# Mutating a minibinder against helicase BlpT

The target was helicase BlpT from *Streptococcus halichoeri*.

Target sequence: MEDKKFLETALQKISNFREAVLNDIPDSMDKRKLLGYIDDAISGLKSSKKINNKTFINLERFYQSSSMLIGLSTLRLEGVCYITWRDYDKFHFDHVKPNLKLYGNVFLM

Starting minibinder: MSEEVEKILKKLEKKIYKKLYKLIKELRKKGLEEEAEELEKIINSYSLLEIFENIQRYYGAHYDSDGKGYLAAMDDIMDLLRERIDIKVKR

The predicted pose of the binder on its target:
Amino acid sequence: MEDKKFLETALQKISNFREAVLNDIPDSMDKRKLLGYIDDAISGLKSSKKINNKTFINLERFYQSSSMLIGLSTLRLEGVCYITWRDYDKFHFDHVKPNLKLYGNVFLM
Amino acid sequence: MSEEVEKILKKLEKKIYKKLYKLIKELRKKGLEEEAEELEKIINSYSLLEIFENIQRYYGAHYDSDGKGYLAAMDDIMDLLRERIDIKVKR
Repeated sequence: MEDKKFLETALQKISNFREAVLNDIPDSMDKRKLLGYIDDAISGLKSSKKINNKTFINLERFYQSSSMLIGLSTLRLEGVCYITWRDYDKFHFDHVKPNLKLYGNVFLM
Repeated sequence: MSEEVEKILKKLEKKIYKKLYKLIKELRKKGLEEEAEELEKIINSYSLLEIFENIQRYYGAHYDSDGKGYLAAMDDIMDLLRERIDIKVKR
């Protein structure tokens, strides 16, 4: 995927999710945390001129942090929130994860 | 229905802990004893959400230079979290 198309697509999908979170989830500390992760991801994408390892690492951090918060807190994704999250999840699996194949951790050094 | 959903969520929680303990075992097998001890402290000290917040803070800075094992362990856990998210949806 071309750099400009990748960045625009990621930004659009995360922004769609942001709008759904604002509209559909009741106010709570967990909602504020999720919006923080979303806003950090959007800010990183907007400041990027081209794709690099930092781009993929930042998106993976967003994905993991958001997945953990949504999956382990009392947050419930319904309707448009769920649809937009799964839309990003598919993009992440198709276009971010393959570029992290050298990605690892210190646990297994 | 609510009771059945809670049983499924509890089973997924158990599977997540099982994966975390497997990661400790793999760290020890590779001779990374200090990392294993720190992960064990985190698991024993925090709720599951806080466990992952502390793991990411302590270990997450090395995403771009590490080996295959952390990524594989996190992929399994992300799959369980995806399933848990889906079950929490009313539809």

All structures and binding effects described here were predicted computationally, and none was measured.

## Variant 1: A61I and D66S

Binder Ala61, on helix 3, grazed target Arg61, while loop residue Asp66 brushed target Leu102, Tyr103 and Gly104. With A61I and D66S, computed binding went down from the starting design. No reliable pose emerged to implicate either mutation.

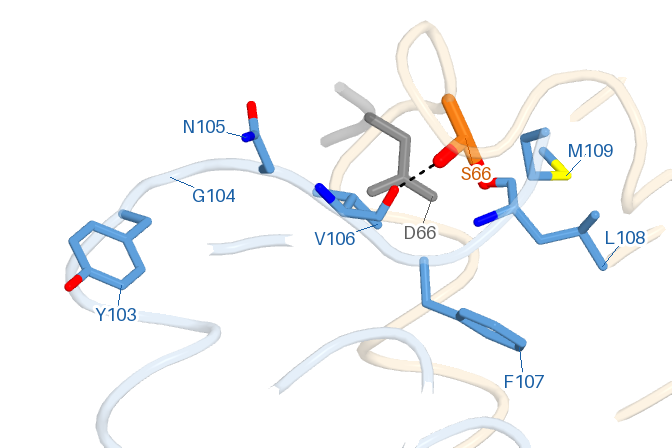
D66S beside target Tyr103 to Met109, with the old side chain gray, the new one orange and target residues blue. In every panel, a dashed line is a polar contact in that particular model; the description keeps to bonds found in a majority of the models.

## Variant 2: L48Y

L48Y replaced a helix 3 leucine that rested against target Leu72. Predicted binding fell sharply. The binder could not be placed with confidence, but a bulky ring with a polar tip may fit poorly at this hydrophobic contact.

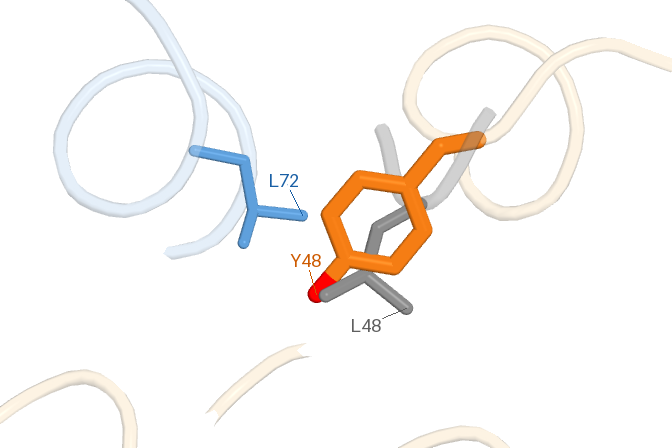
L48Y next to target Leu72.

## Variant 3: F52I and I55L

On helix 3, Phe52 lay against target Met68 and Leu72, and Ile55 against target Phe107. The F52I and I55L variant was predicted to bind far worse. Its pose was uncertain. Both mutations preserved hydrophobicity, suggesting a problem of shape at one or both sites.

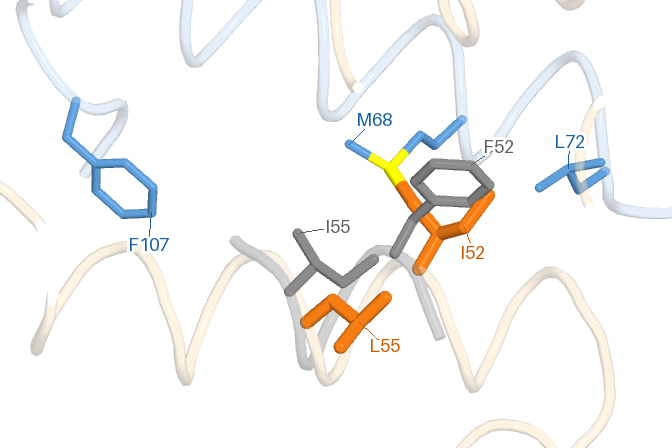
F52I and I55L with target Met68, Leu72 and Phe107.

## Variant 4: H62A, D66I and G67Q

H62A, D66I and G67Q altered the binder loop where His62 contacted target Val106, and Asp66 and Gly67 skimmed the target around Tyr103. Computed binding went down. With no dependable pose, the cause remained open.

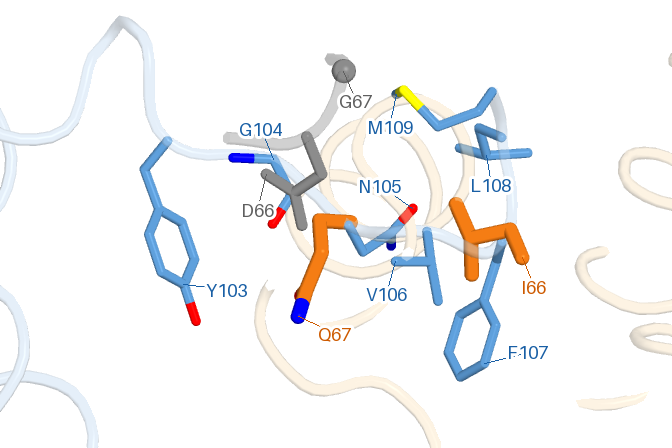
G67Q and D66I, overlaid on the earlier pose, near target Tyr103 to Met109.

## Variant 5: L49Y and D66E

L49Y changed a helix 3 leucine touching target Met68, Leu69 and Leu72, while D66E lengthened the loop aspartate near target Tyr103. The pair was predicted to bind worse. Tyr49 kept the leucine's partners and added a hydrogen bond to target Tyr37, and Glu66 made no lasting contact. These contacts did not readily explain the loss.

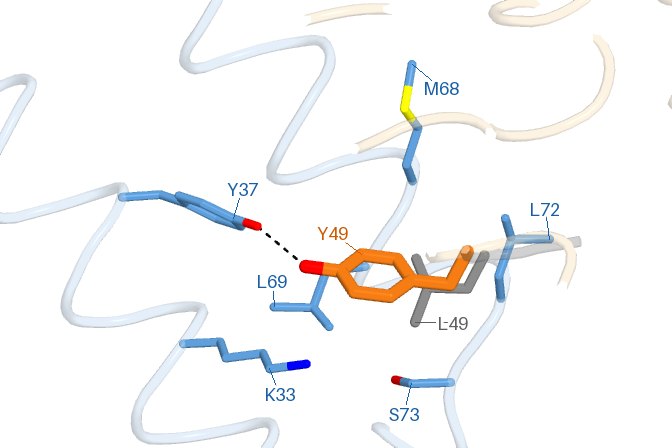
L49Y among target Lys33, Tyr37, Met68, Leu69, Leu72 and Ser73.

## Variant 6: F52E and R91N

F52E replaced the ring against target Met68 and Leu72, and R91N changed the binder's last residue, which grazed target Glu78. Predicted binding declined. The pose was unresolved, though burying a charge among hydrophobic side chains would plausibly be costly.

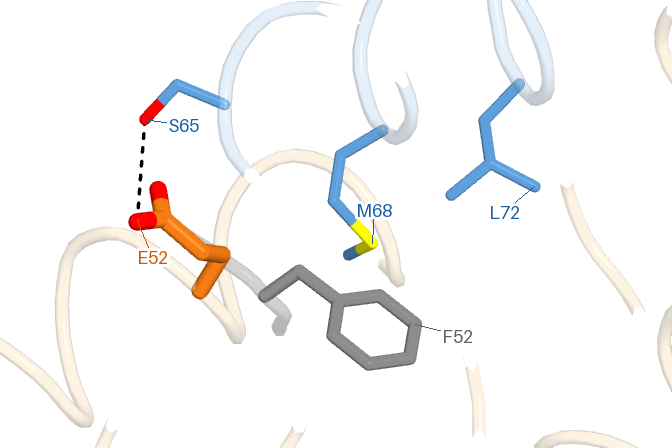
F52E with target Ser65, Met68 and Leu72.

## Variant 7: Y63D and G69F

Binder loop residue Tyr63 contacted target Ile57 and Arg61 and hydrogen-bonded to Gln64, while Gly69 on helix 4 brushed target Leu108. Y63D with G69F left computed binding about the same, and neither was kept. The pose shifted, with Asp63 making no stable contact and Phe69 only grazing target Phe107. The tyrosine's contacts appeared dispensable.

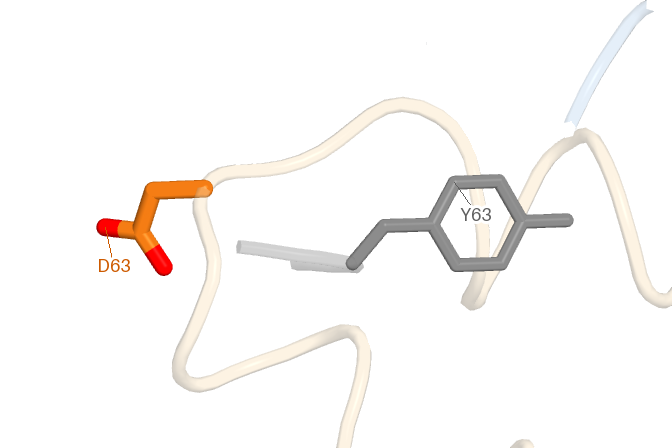
Y63D, with the old binder overlaid on the new pose and no target residue near enough to draw.

## Variant 8: D86E and K88Y

On helix 4, Asp86 hydrogen-bonded to target Tyr82 and formed a salt bridge with target Arg86. Binder Lys88 hydrogen-bonded to the target backbone at Ile70, Ser73 and Leu75, and through its own backbone to Arg76. D86E with K88Y sent computed binding steeply down. No trustworthy pose remained, but tyrosine probably could not replace an ammonium group serving several backbone carbonyls.

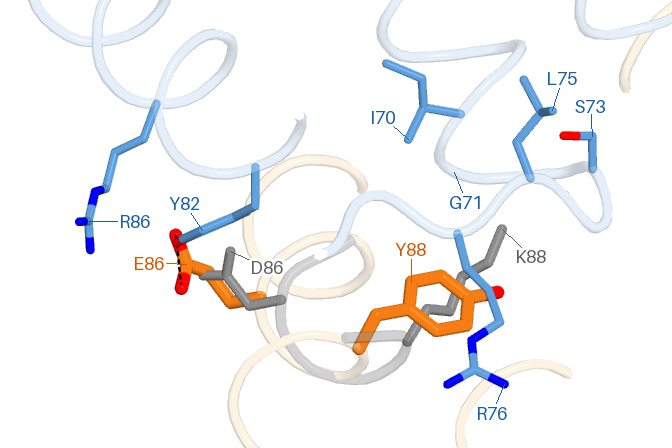
K88Y and D86E with target Ile70, Ser73, Leu75, Arg76, Tyr82 and Arg86.

## Variant 9: Y70T, D75V and I85F

Along helix 4, Tyr70 touched target Phe107, Asp75 paired with target Lys97, and Ile85 sat against target Ile70 and Gly71. Combining Y70T, D75V and I85F made predicted binding much worse. The placement was unreliable, leaving lost ring contact, a lost salt bridge and crowding as possible causes.

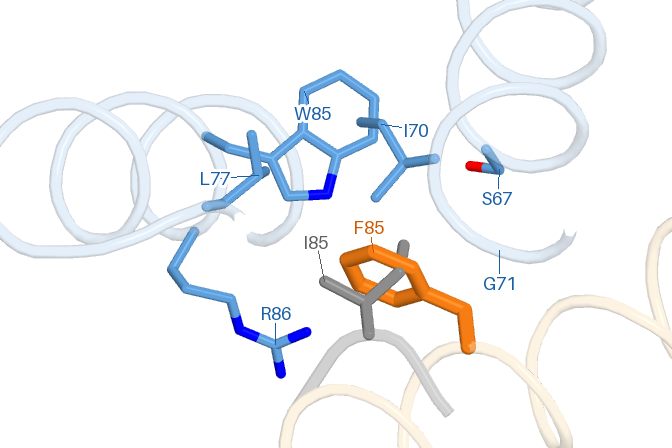
I85F amid target Ser67, Ile70, Gly71, Leu77, Trp85 and Arg86.

## Variant 10: Y70F and L81Y

Y70F removed a hydroxyl from the ring touching target Phe107, and L81Y enlarged a helix 4 leucine nestled against target Ser67, Met68, Gly71 and Leu72. Computed binding dropped heavily. No clear pose formed, although the leucine's snug site may have lacked room for tyrosine.

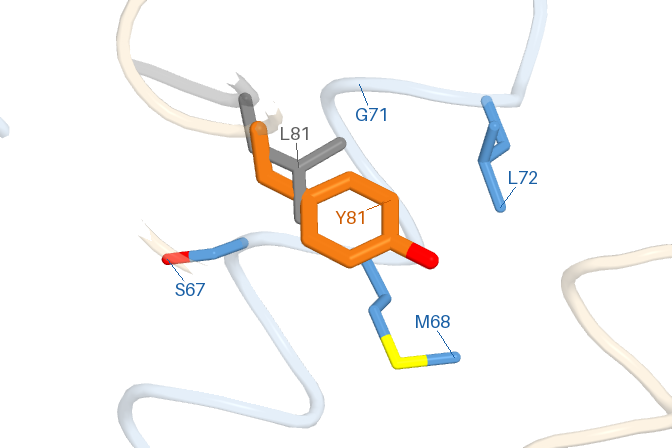
L81Y with target Ser67, Met68, Gly71 and Leu72.

## Variant 11: Q56V and K90F

Gln56 on helix 3 hydrogen-bonded to target Ser65, whereas Lys90 in the binder's tail had no regular partner. With Q56V and K90F, the design was predicted to bind worse. Its pose was uncertain; valine may have been too short, and its branching suits helices poorly.

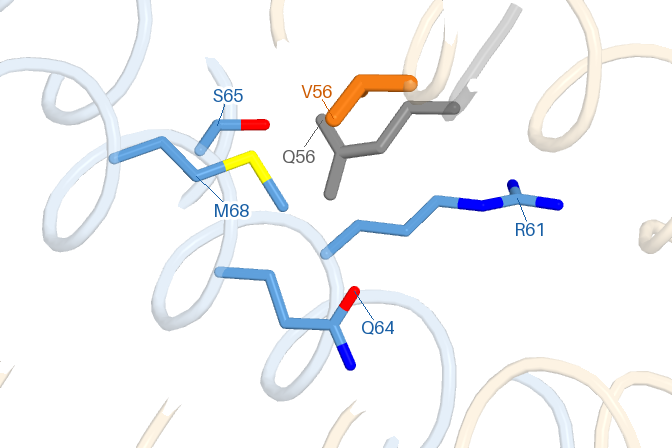
Q56V near target Arg61, Gln64, Ser65 and Met68.

## Variant 12: Y63M

Y63M replaced the loop tyrosine that met target Ile57, Arg61 and Gln64. Computed binding hardly moved, so the starting design remained the running best. In a shifted pose, Met63 only brushed target Arg61, while binder Leu71 and Arg82 gained packing against target Glu60 and Asp89, respectively, perhaps compensating.

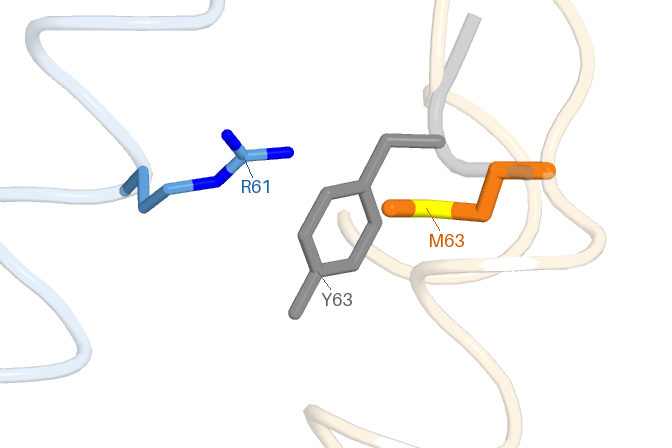
Y63M beside target Arg61, with the old binder overlaid on the new pose.

## Variant 13: G69L and V89N

At opposite ends of helix 4, Gly69 grazed target Leu108 and Val89 leaned on target Tyr82. With G69L and V89N, computed binding went up, making this the running best.

Leu69 had no persistent contact, but Asn89 touched target Arg76, Leu77 and Tyr82 and hydrogen-bonded to the Leu77 backbone. As the pose shifted, binder Lys90 took over from Asp86 in packing against target Tyr82, and binder Arg82 settled against target Asp89. The amide's bond to exposed backbone plausibly helped, though neither mutation was tested alone.

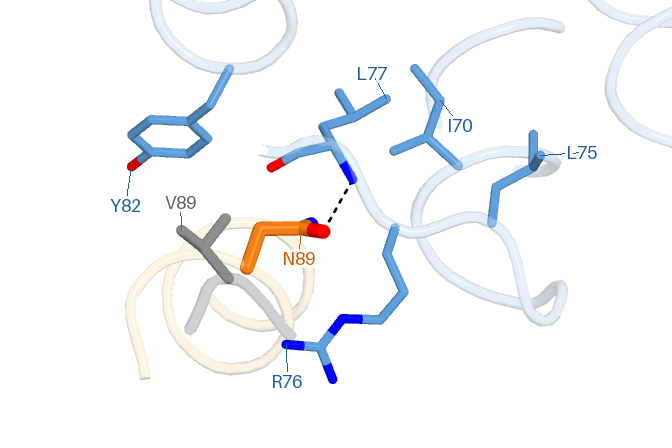
V89N with target Ile70, Leu75, Arg76, Leu77 and Tyr82.

## Variant 14: Q56M and L81I

In the new running best, Gln56 bonded to target Ser65, and Leu81 contacted target Ser67, Met68 and Leu72. Q56M and L81I improved predicted binding, and both were carried forward. Met56 lay along target Arg61 and Gln64, Ile81 retained target Ser67 and Leu72, and binder Leu49 lost target Met68. Methionine's flexible reach over the carbon stems of polar side chains may have outweighed the lost bond, but isoleucine could also have contributed.

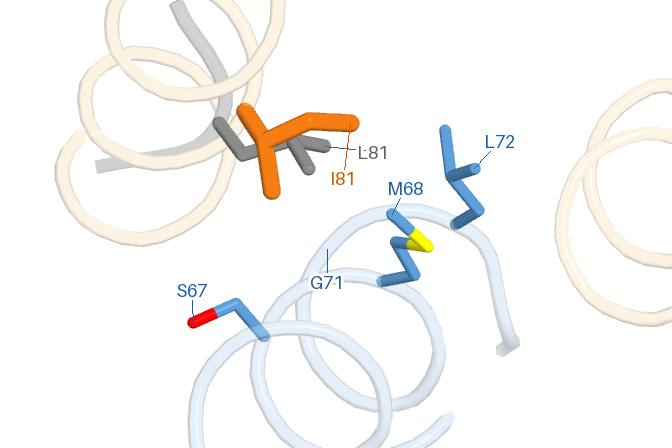
L81I with target Ser67, Met68, Gly71 and Leu72.

## Variant 15: F52L

F52L shrank the helix 3 side chain lying on target Met68 and Leu72. The variant was predicted to bind better and became the running best. Leu52 kept only Met68, and a shift in pose brought binder Leu49 and Met56 onto that same target residue, while some packing against target Ile57, Arg61 and Tyr63 was lost. Leucine may have let the helix settle around Met68, without isoleucine's branch near the backbone or glutamate's charge.

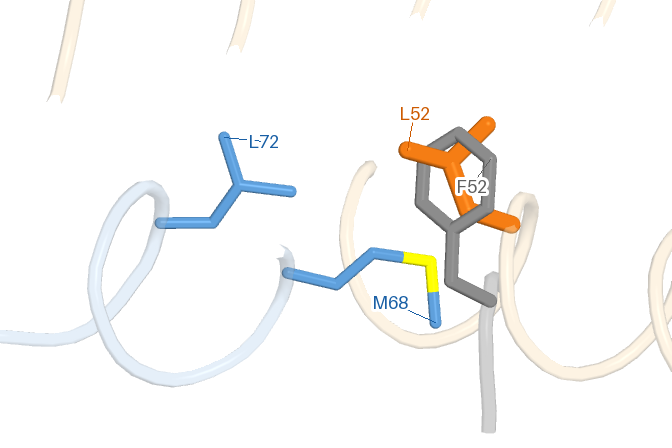
F52L beside target Met68 and Leu72.

## Variant 16: G60L, G67Q and L71S

Binder Gly60 on helix 3 and Gly67 in the loop had no stable contacts, while Leu71 on helix 4 touched target Leu102. Computed binding rose with G60L, G67Q and L71S, and all were kept. Leu60 reached target Arg61, Gln67 and Ser71 had no lasting partners, and binder Glu53 gained a hydrogen bond to target Tyr37. Leucine may have filled a gap and steadied the helix, though its effect was not isolated.

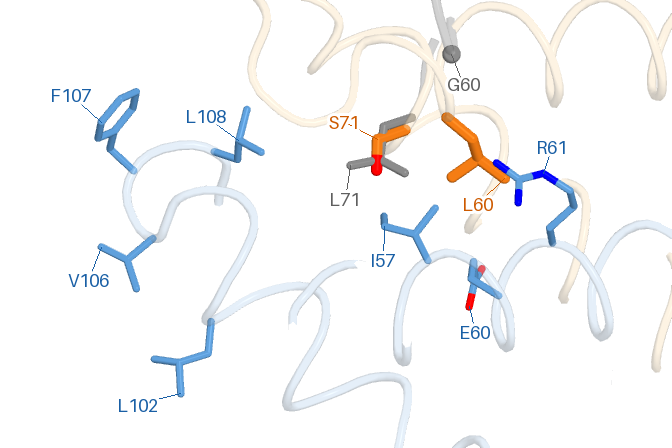
G60L and L71S with target Ile57, Glu60, Arg61, Leu102 and Val106 to Leu108.

## Variant 17: D86Y

D86Y removed the helix 4 carboxylate that engaged target Tyr82 and Arg86. Predicted binding was essentially unchanged, and the running best kept aspartate. Tyr86 merely brushed target Tyr82, suggesting that the old polar bonds added little net benefit, and that K88Y was the likelier problem in variant 8.

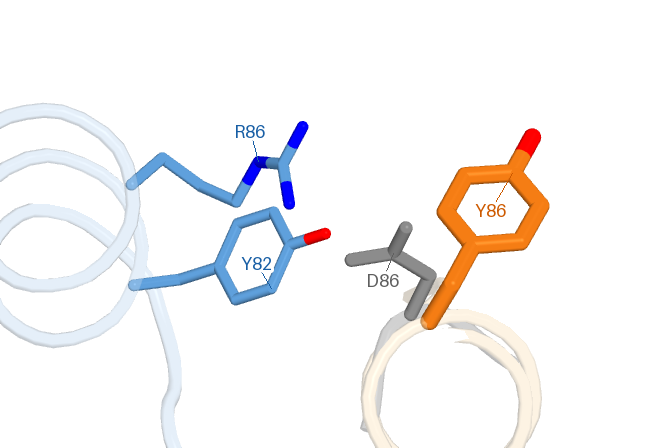
D86Y near target Tyr82 and Arg86.

## Variant 18: M1Q, L48D and K88A

Binder Met1 grazed target Arg76, Leu48 covered target Leu72, and Lys88 held the target backbone at Ile70, Ser73 and Leu75. With M1Q, L48D and K88A, the design was predicted to bind far worse.

Gln1 and Asp48 found no stable partners, and Ala88 only rested against target Arg76. The pose shifted, breaking the bonds from binder Tyr59 to target Gln64 and from binder Asp75 to target Lys97. Losing the leucine, the lysine or both probably mattered, consistent with variants 2 and 8.

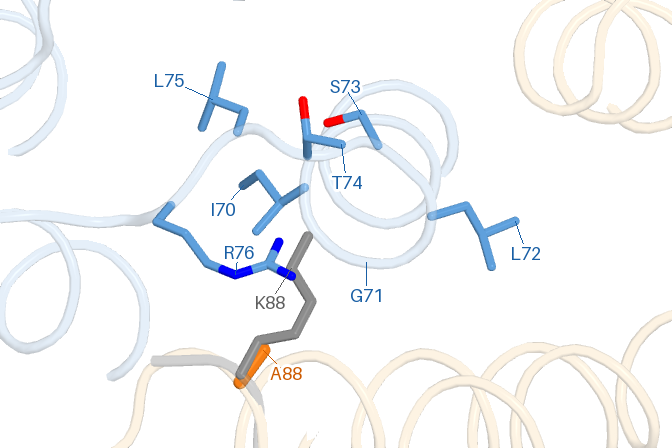
K88A beside target Ile70 to Arg76.

## Variant 19: M1L, L60F and R82E

Binder Met1 skimmed target Arg76, and Leu60 touched target Arg61. Arg82 on helix 4 contacted target Phe93 and formed a salt bridge with target Asp89, despite the like charge of target Arg86 nearby. M1L, L60F and R82E drove computed binding far down and were discarded.

Leu1 still grazed target Arg76, Phe60 spread over target Ile57, Glu60 and Arg61, and Glu82 hydrogen-bonded to target Tyr63. Binder Tyr59 and Asp75 again lost their bonds. Charge reversal near target Asp89 was a plausible cause, although the larger ring could also have disturbed the fit.

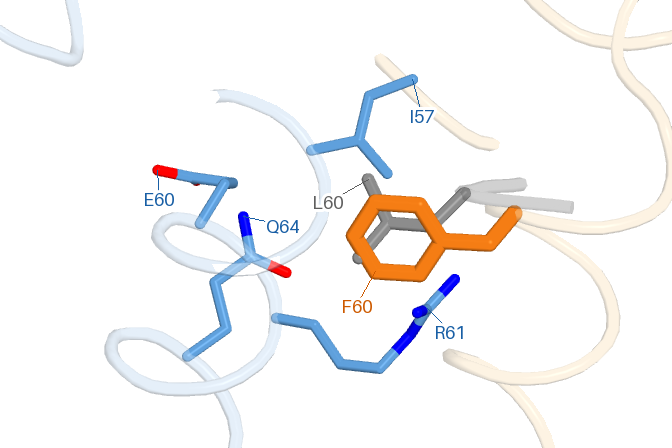
L60F with target Ile57, Glu60, Arg61 and Gln64.

## The design with F52L, Q56M, G60L, G67Q, G69L, L71S, L81I and V89N

Variant 16 was the overall best. It was predicted to bind far better than the start, with a confidently modelled interface.

Final sequence: MSEEVEKILKKLEKKIYKKLYKLIKELRKKGLEEEAEELEKIINSYSLLEILENIMRYYLAHYDSDQKLYSAAMDDIMDLIRERIDIKNKR

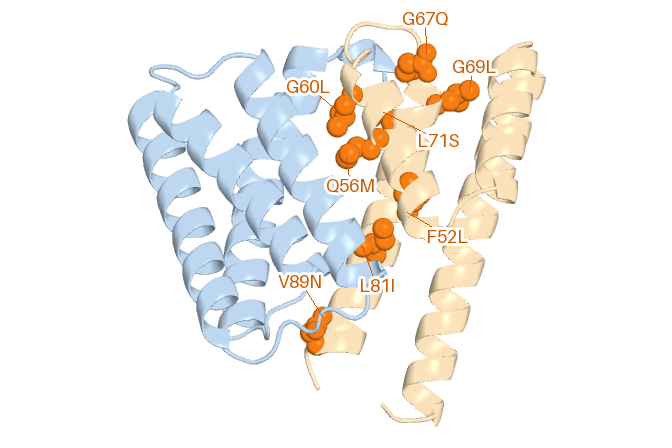
The final complex, with the target pale blue, the binder pale orange and side chains differing from the start as orange spheres.

The predictions favored aliphatic side chains from helices 3 and 4 against the target's Ser67 to Leu72 stretch: binder Leu48, Leu49, Leu52, Met78, Ile81 and Ile85. Binder Met56 and Leu60 extended this surface toward target Arg61. Around it, the favored polar residues were Lys88 and Asn89 for target backbone, Arg82 for target Asp89, and Asp75 for target Lys97. Binder positions 63 and 86 tolerated change.

The predictions argued against new aromatic rings at binder positions 48, 49, 81 and 85, acids at 48, 52 and 82, and removal of Lys88. Because most mutations came in groups, the most direct evidence was for leucine over tyrosine at 48 and leucine over phenylalanine at 52.